# A nanobody against a VRR-NUC domain-containing protein

The target is a VRR-NUC domain-containing protein: MATKEGRVQKYAKERFEALGGLVRKLSYEGRSGAPDLLVILPRGVIWFVEVKKDENTKPDPHQLREHERFRKRGANVFVVGSFKQVDKLIEHYYI

The starting nanobody is: QVQLVESGGGLVQSGDSLRLSCTASGRSIRYFFVGWYRQAPGKRRELVADILPNGRTKYADSVKGRFTISRDNTKDTVYLQMNSLKPEDTAVYYCNALDPDTWDSYWGKGTQVTVSS

Here is the predicted structure of the unmutated complex.
Amino acid sequence: MATKEGRVQKYAKERFEALGGLVRKLSYEGRSGAPDLLVILPRGVIWFVEVKKDENTKPDPHQLREHERFRKRGANVFVVGSFKQVDKLIEHYYI
Amino acid sequence: QVQLVESGGGLVQSGDSLRLSCTASGRSIRYFFVGWYRQAPGKRRELVADILPNGRTKYADSVKGRFTISRDNTKDTVYLQMNSLKPEDTAVYYCNALDPDTWDSYWGKGTQVTVSS
């Protein structure tokens, strides 16, 4: 039976693939804090996506520090906790 | 808590330029997504331009080539340079900042831009 987080992740993957995206689960060898998904979209767009079970679940402090490290280097990091947030991310920030 | 204050609005003639500023206080908006929205009387609020933390920008079709969004993180300020203004650009312009980790959203009170013929 799929978890709430698993359903959001599946939806995100399907939506990104529908745009022609390549989606990979991301993990670090011997380290924690990697964003859940690496997303490569058309036109060379690269997103890192953290998936949460709902809109009210916030990243933990270790994840927040890693998001800041990514952003300092110009990487796009997003957090989604619902189908609606996935849709908003695509509609507003992908062109 | 983030407070946003817009400035730079006013009454101008068609073809003129204005530069709007949105300055944050309370917390830095360095890594927030920041956008300019506008609302004309009797119309819905619409996105004008936004800027991602890494500098990527998006514009409404109606303002492409005329408006430029930019940010200065040392001042926690986002700008909207509006060139070749038209009467149709008349609206209250609002700044919005969105925290990408929490989706918390913050709005300014707006600044009026009026473009006469």
């Amino acid at each position: 039976m799929a978890t709430k987080e698993g359903r959001v992740q599946k939806y995100a993957k399907e939506r990104f693939e529908a745009l022609g995206g390549l989606v990979r689960k991301l993990s670090y060898e011997g380290r924690s804090g990697a964003p859940d998904l690496l997303v490569i979209l058309p036109r060379g767009v690269i997103w890192f996506v953290e998936v949460k079970k709902d809109e009210n679940t916030k990243p933990d402090p270790h994840q927040l520090r890693e998001h800041e490290r990514f952003r300092k280097r110009g990487a796009n990091v997003f957090v989604v906790g619902s189908f609606k947030q996935v849709d908003k991310l695509i509609e507003h920030y992908y062109i | 808590q983030v407070q946003l204050v817009e400035s730079g609005g006013g009454l101008v003639q068609s073809g003129d330029s204005l530069r709007l500023s949105c300055t944050a206080s309370g917390r830095s908006i360095r890594y927030f997504f920041v956008g300019w929205y506008r609302q004309a009387p009797g119309k819905r609020r619409e996105l004008v331009a936004d800027i991602l933390p890494n500098g990527r920008t998006k514009y409404a079709d109606s303002v492409k080539g005329r408006f430029t969004i930019s940010r200065d993180n040392t001042k926690d300020t986002v700008y909207l340079q509006m060139n070749s203004l038209k009467p149709e650009d008349t609206a209250v312009y609002y700044c919005n900042a969105l925290d990408p980790d929490t989706w918390d959203s913050y709005w300014g009170k707006g600044t009026q831009v009026t473009v006469s013929s």

All structures and binding effects here are model predictions, so experiments might show something different.

## CDR3 and CDR1 around target Arg71 and Phe78

The first round makes p.Pro100Thr in the binder's CDR3, numbering sequentially along each chain. If tested, it should come out far behind the starting design. Binder Pro100 rests against target Arg71, whereas the threonine variant cannot be placed reliably on the target. Proline's rigid ring may hold the loop in shape, but there are no new contacts to inspect.

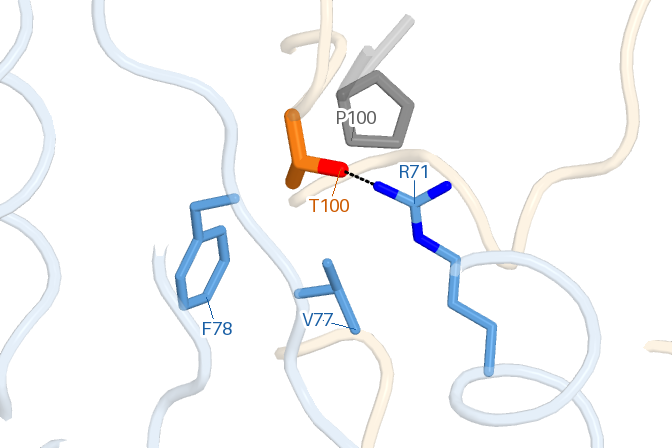
The p.Pro100Thr site beside target Arg71, Val77 and Phe78, with the old side chain gray, the new one orange and target residues blue. Here and below, any dashes link polar atoms that lie close in one sampled model; a bond that most other predictions lack is treated as absent in the text.

With p.Phe33Met in CDR1, predicted affinity is about maintained. Methionine reaches target Phe78 and Tyr93 just as phenylalanine does, and binder Pro100 gains a backbone hydrogen bond to target Val79. A long hydrophobic chain can apparently replace the ring, but without a clear gain the starting design remains the running best.

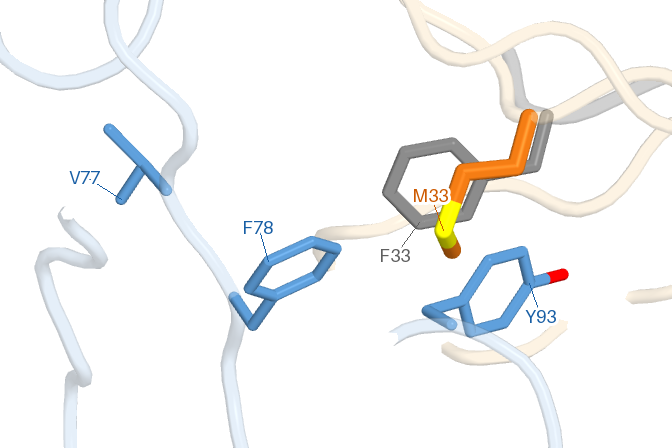
The p.Phe33Met site with target Val77, Phe78 and Tyr93.

After p.Phe33Val, the modelled interface is plausibly less stable. Valine keeps target Tyr93 but loses Phe78, so reach probably matters as well as hydrophobicity. The backbone bond to target Val79 appears here too, but binder Asp50 loses its hydrogen bond to target His92, and binder Pro100 leaves target Arg71.

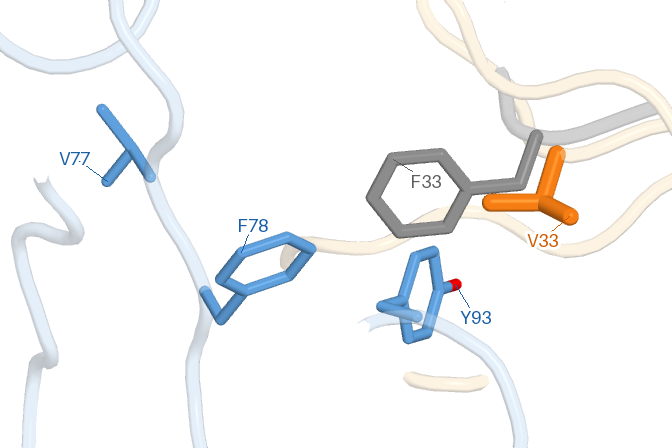
The p.Phe33Val site with target Val77, Phe78 and Tyr93.

## CDR2 and the target's C-terminal residues

The CDR2 mutation p.Asp50Lys is predicted to be affinity-enhancing. Aspartate lies against target His92 and hydrogen-bonds to it; lysine bonds to that residue's backbone instead. This is the end of a helix, where exposed carbonyls should welcome a positive amine. Binder Lys58 also trades a bond to the target backbone at Glu91 for one at Tyr93, binder Phe33 shifts from target Tyr93 to His92, and binder Asn54 settles against target Asn76. Lys50 is carried forward.

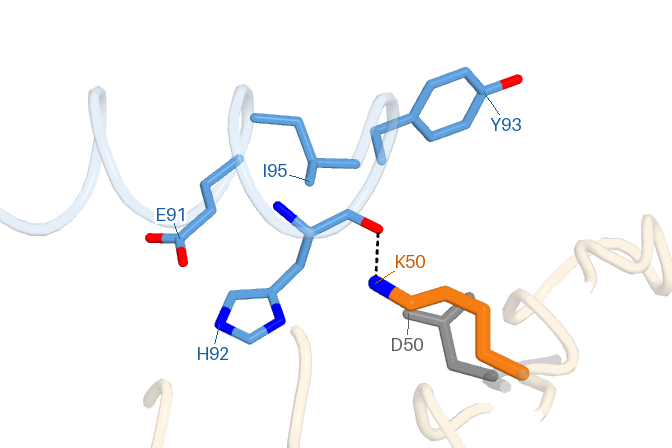
The p.Asp50Lys site with target Glu91, His92, Tyr93 and Ile95.

If p.Arg30Asn + p.Asn54Tyr is tested, it should fall behind the running best. Binder position 30, in CDR1, gives up a glancing contact with target Lys72. At binder position 54, tyrosine lies on target Gly74 where asparagine lay on Asn76. The ring may be too large for the old spot, though either mutation could be responsible.

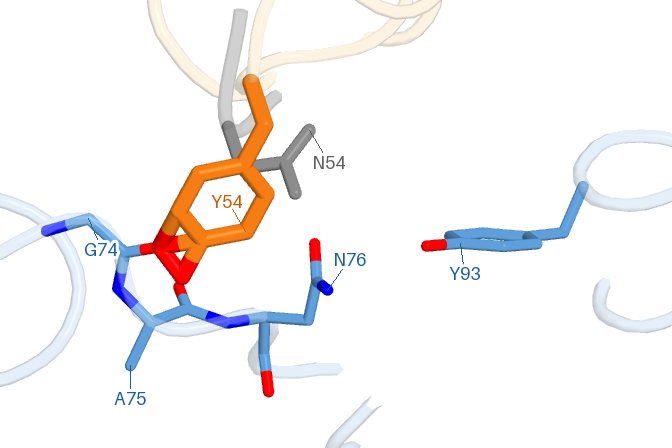
The p.Asn54Tyr site with target Gly74, Ala75, Asn76 and Tyr93.

The p.Pro53Asp + p.Lys58Trp variant's predicted affinity drops sharply. Binder Pro53 only grazes target Phe78, and its replacement forms a salt bridge with target Arg71. Binder Lys58, however, hydrogen-bonds to the backbone of target Tyr93 and Tyr94, whereas tryptophan merely brushes Ile95. Losing those bonds could outweigh the new ion pair, but so could losing the proline.

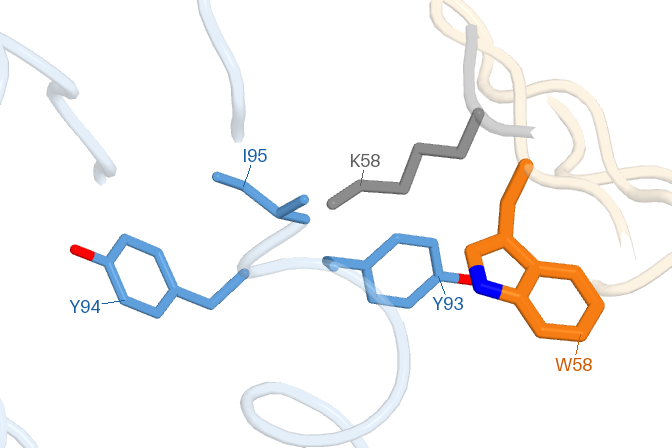
The p.Lys58Trp site with target Tyr93, Tyr94 and Ile95.

After p.Lys50Asn, the modelled interface is plausibly much less stable. Asparagine still bonds to the backbone of target His92, so that bond alone cannot explain the preference for lysine. Around it, binder Lys58 loses its bonds to target Tyr93 and Tyr94, and binder Asn54 leaves target Asn76. The charge or length of binder Lys50 may help seat the whole CDR.

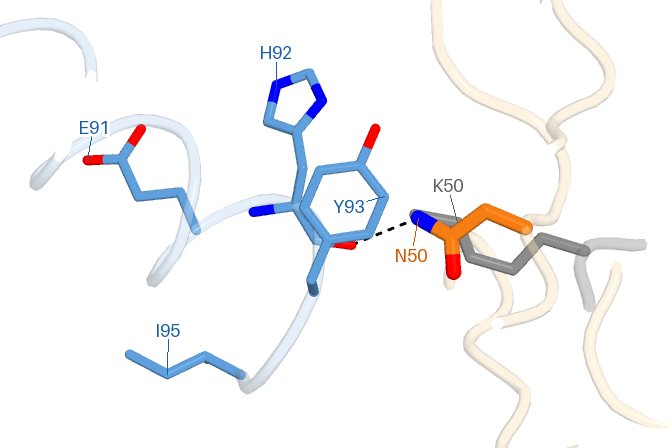
The p.Lys50Asn site with target Glu91, His92, Tyr93 and Ile95.

## CDR2 between target Asn76 and His92–Tyr93

The pair p.Leu52Asn + p.Asn54Asp is predicted to be affinity-neutral. Binder Asn52 keeps leucine's contact with target Tyr93 and adds a hydrogen bond to its backbone. Binder Asp54 touches and hydrogen-bonds to target Asn76 and Tyr93, where asparagine only leaned on Asn76. Against that, binder Lys58 loses its bond to target Tyr93. The new polar contacts bring no net benefit, and the running best stands.

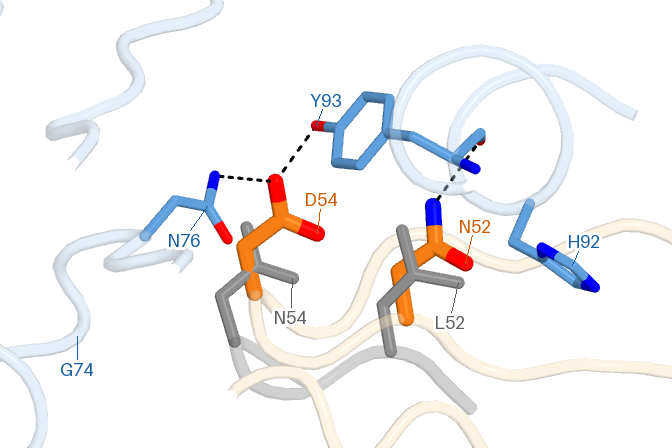
The p.Leu52Asn + p.Asn54Asp sites with target Gly74, Asn76, His92 and Tyr93.

Tested alone, p.Asn54Asp should come out ahead of the running best. Aspartate again bonds to target Asn76 and Tyr93, whose amide and hydroxyl are natural donors for a carboxylate. Binder Phe33 regains target Tyr93, while binder Tyr31 loses target Lys72. Comparison with the previous round suggests that replacing binder Leu52 cancels this gain, perhaps because burying an amide is costly. The running best now carries Lys50 and Asp54.

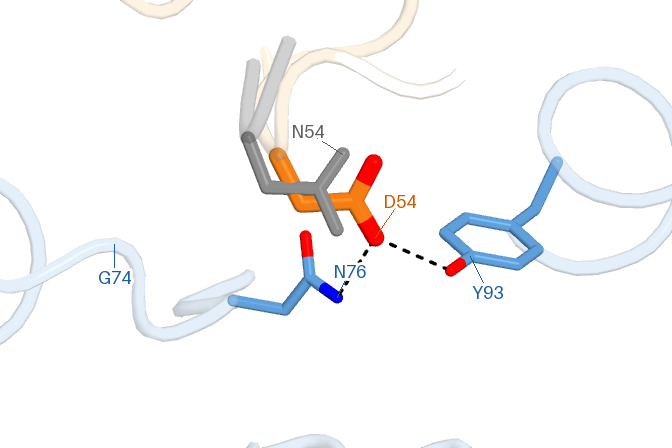
The p.Asn54Asp site with target Gly74, Asn76 and Tyr93.

For p.Lys50Asp + p.Lys58Arg, computed affinity falls steeply. Binder position 50 loses its bond to the backbone of target His92 and finds no lasting partner. Arginine at binder position 58 takes over that backbone and touches target Ile95, where lysine lay against Tyr94. Binder Asp54 also loses target Tyr93. A nearby positive charge seems not to substitute for Lys50, although the two mutations are not separated here.

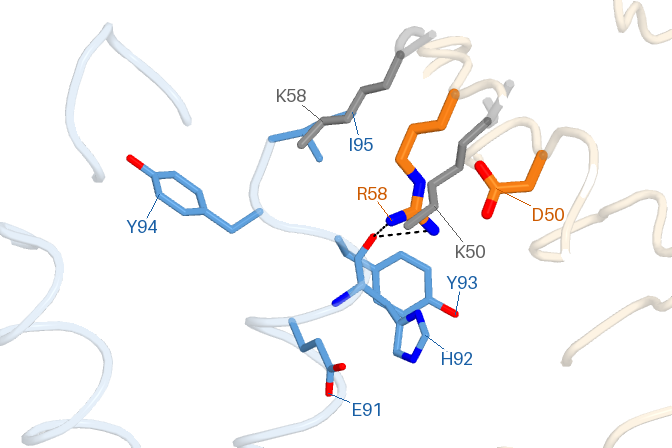
The p.Lys50Asp + p.Lys58Arg sites with target Glu91 through Ile95.

After p.Ser28Thr + p.Lys50Asp, the interface is predicted to be far less stable. Neither serine nor threonine at binder position 28 engages the target, so suspicion falls on position 50, where lysine has already outdone aspartate. Binder Asp50 recovers its original contacts with target His92, but binder Phe33 loses that histidine and binder Asp54 again parts from target Tyr93. Asp54 may need Lys50 to position it.

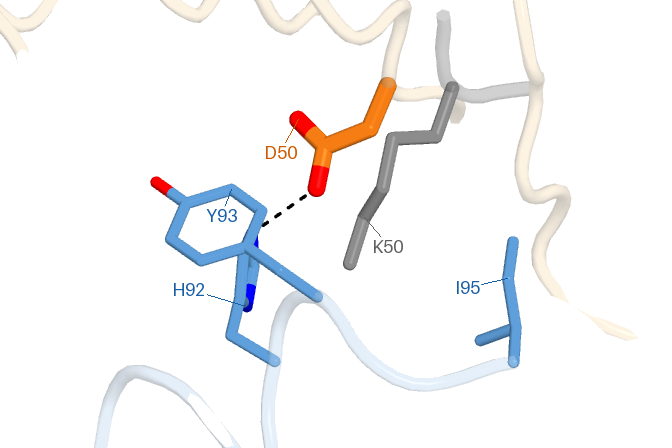
The p.Lys50Asp site with target His92, Tyr93 and Ile95.

The CDR2 mutation p.Arg56Ile is classed as affinity-neutral in the prediction. Arginine hydrogen-bonds to target Tyr93, which isoleucine hardly reaches, while binder Lys50 picks up target Ile95. The arginine's bond may be worth little against competition from water, or the new contact may offset its loss. The running best keeps Arg56.

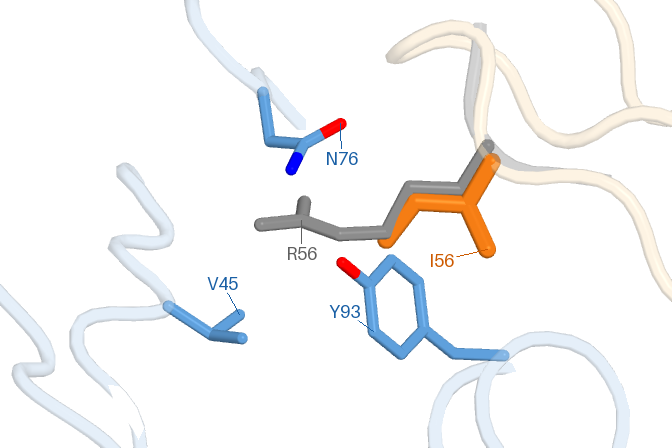
The p.Arg56Ile site with target Val45, Asn76 and Tyr93.

## The loops along target Asn76–Val79

If p.Leu52Glu + p.Pro100Phe is tested, it should land far behind the running best. Binder Phe100 preserves proline's contact with target Phe78 and its backbone bond to Val79, and adds Arg71. Binder Arg30 even gains a salt bridge to target Glu68. But binder Glu52 only skims target His92 and Tyr93, losing leucine's packing, and binder Phe33 and Asp54 both let go of that tyrosine. Loosening this cluster is a likely cost, though neither mutation is isolated.

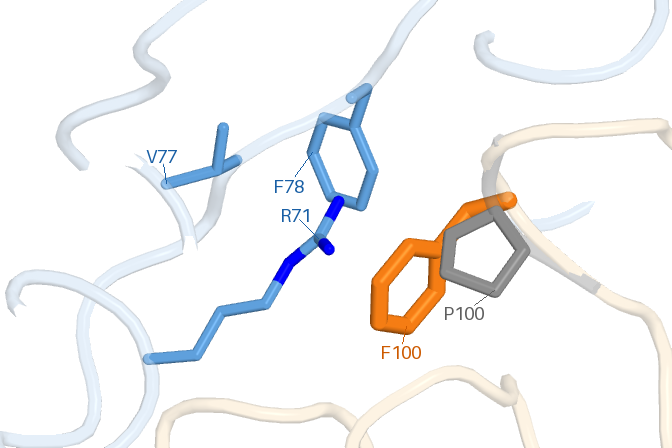
The p.Pro100Phe site with target Arg71, Val77 and Phe78.

The p.Asp54Leu variant's predicted affinity decreases. Leucine lies across target Gly74, Ala75 and Asn76, but its side chain cannot make aspartate's hydrogen bonds to Asn76 and Tyr93. Binder Phe33 and Arg56 lose target Tyr93 as well. This site appears to value hydrogen-bond acceptors over hydrophobic surface.

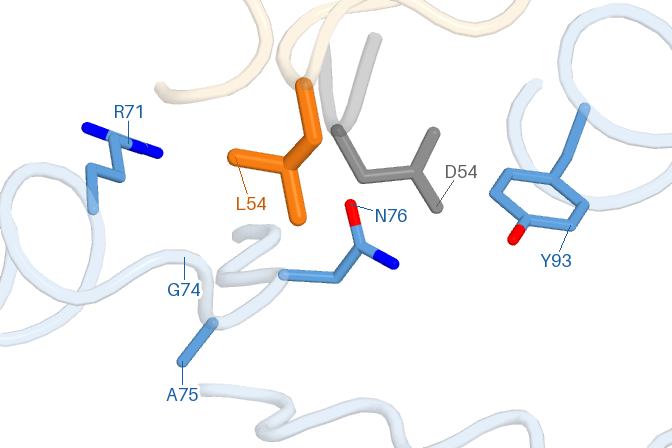
The p.Asp54Leu site with target Gly74, Ala75, Asn76 and Tyr93.

With p.Pro53Asp alone, the modelled interface is plausibly much less stable. Proline sits at the fringe of target Asn76 and Phe78; aspartate presses against Phe78, and the other contacts are unchanged. That does little to explain so large a loss. A charge against an aromatic ring may be costly, or CDR2 may depend on proline's stiffness. It also means that binder Trp58 cannot simply be blamed for the earlier paired result.

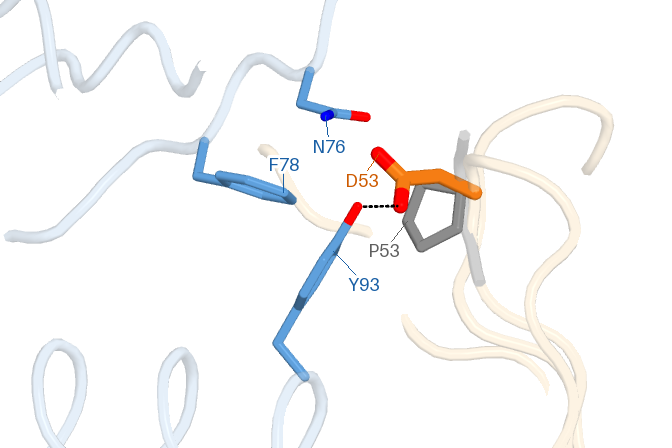
The p.Pro53Asp site with target Asn76, Phe78 and Tyr93.

The prediction for p.Leu52His is affinity-reducing. Histidine keeps leucine's contact with target Tyr93 and adds a hydrogen bond to its backbone, so the contacts alone do not account for the loss. As with asparagine here, the bond may not repay the cost of stripping water from a polar group.

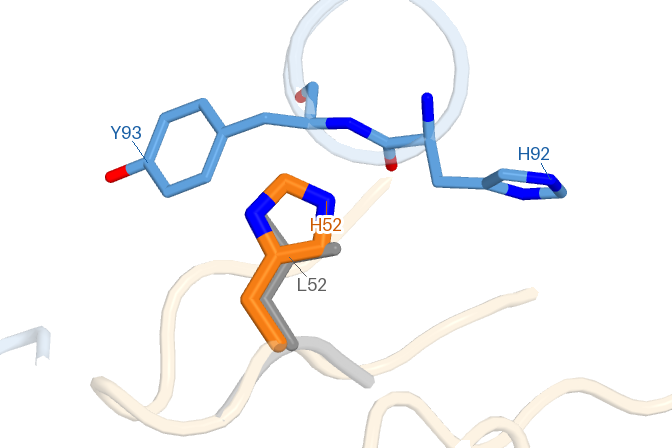
The p.Leu52His site with target His92 and Tyr93.

If p.Leu52Lys + p.Pro53Thr is tested, it should trail the running best by a wide margin. Binder Lys52 still lies on target Tyr93, and binder Thr53 turns proline's faint contact with target Asn76 into a hydrogen bond. Yet binder Phe33 loses target His92, and binder Asp54 loses target Tyr93. The added charge, the missing proline or both could be unsettling the loop.

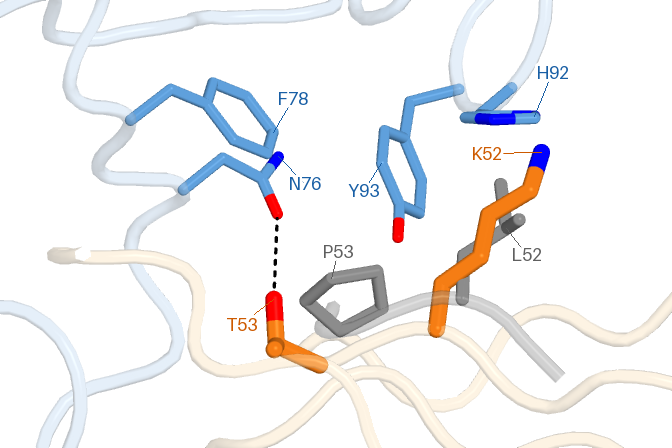
The p.Leu52Lys + p.Pro53Thr sites with target Asn76, Phe78, His92 and Tyr93.

## CDR3 and CDR1 against the target helices

With p.Asp101Arg + p.Thr102Asp in CDR3, predicted affinity holds roughly steady. Binder Asp101 forms a salt bridge with target Arg71 and touches Val79, whereas arginine simply lies against Arg71. Binder position 102 bonds to target Gln85 through its backbone with either side chain. The salt bridge seems dispensable, unless the second mutation compensates, and the running best is unchanged.

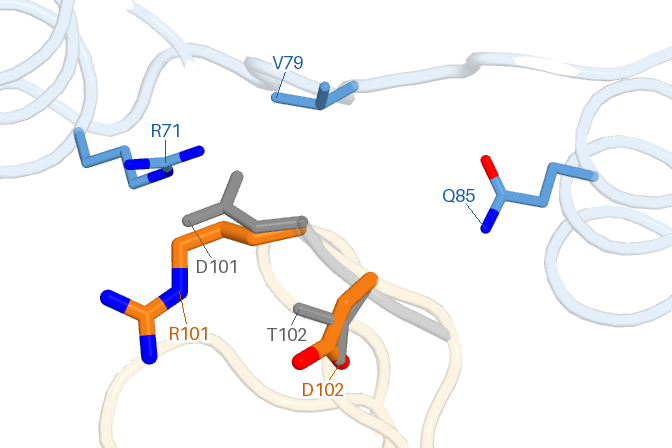
The p.Asp101Arg + p.Thr102Asp sites with target Arg71, Val79 and Gln85.

After p.Tyr31His + p.Leu98Val, the modelled interface is plausibly more stable. Both smaller residues keep the old partners: binder His31 in CDR1 rests on target Arg71, and binder Val98 in CDR3 on target His92. Binder Trp103 now reaches target His92 too. Valine may make room for the indole, but the credit cannot be divided, and both mutations are kept.

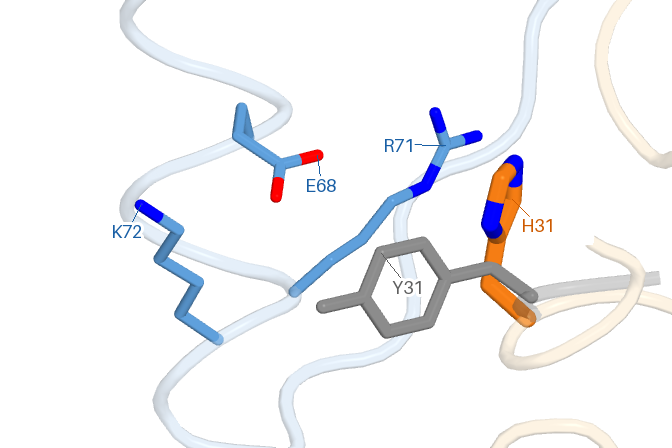
The p.Tyr31His site with target Glu68, Arg71 and Lys72.

## The whole interface

The best design overall carries p.Tyr31His + p.Asp50Lys + p.Asn54Asp + p.Leu98Val. It has a confidently modelled interface and is predicted to bind far better than the start.

Its sequence is: QVQLVESGGGLVQSGDSLRLSCTASGRSIRHFFVGWYRQAPGKRRELVAKILPDGRTKYADSVKGRFTISRDNTKDTVYLQMNSLKPEDTAVYYCNAVDPDTWDSYWGKGTQVTVSS

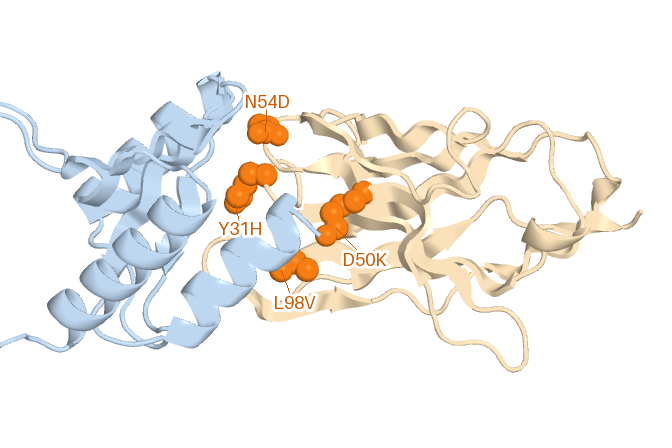
The final complex, with the target pale blue, the binder pale orange and side chains that differ from the start as orange spheres.

The predictions favor a binder that covers target Phe78, His92 and Tyr93 with hydrophobic side chains. That means enough reach at binder position 33 (phenylalanine or methionine) and leucine at 52, with Val98 and Trp103 meeting target His92. Binder Trp103, never varied, also spans target Phe78, Gln85, Lys88 and Leu89, and joins binder Pro100 in bonding to the backbone of target Val79. A ring at binder position 31 rests on target Arg71.

Around that patch, the predictions favor specific polar partners: binder Lys50 for the backbone at the end of the target's last helix, with binder Lys58 alongside, and binder Asp54 bridging target Asn76 and Tyr93. They also favor keeping binder Pro53 and Pro100, while positions 56, 101 and 102 tolerate the changes tried. The binder substitutions to avoid are valine at 33, aspartate or asparagine at 50, polar or charged residues at 52, and bulky hydrophobic ones at 54, even where the model shows a new contact.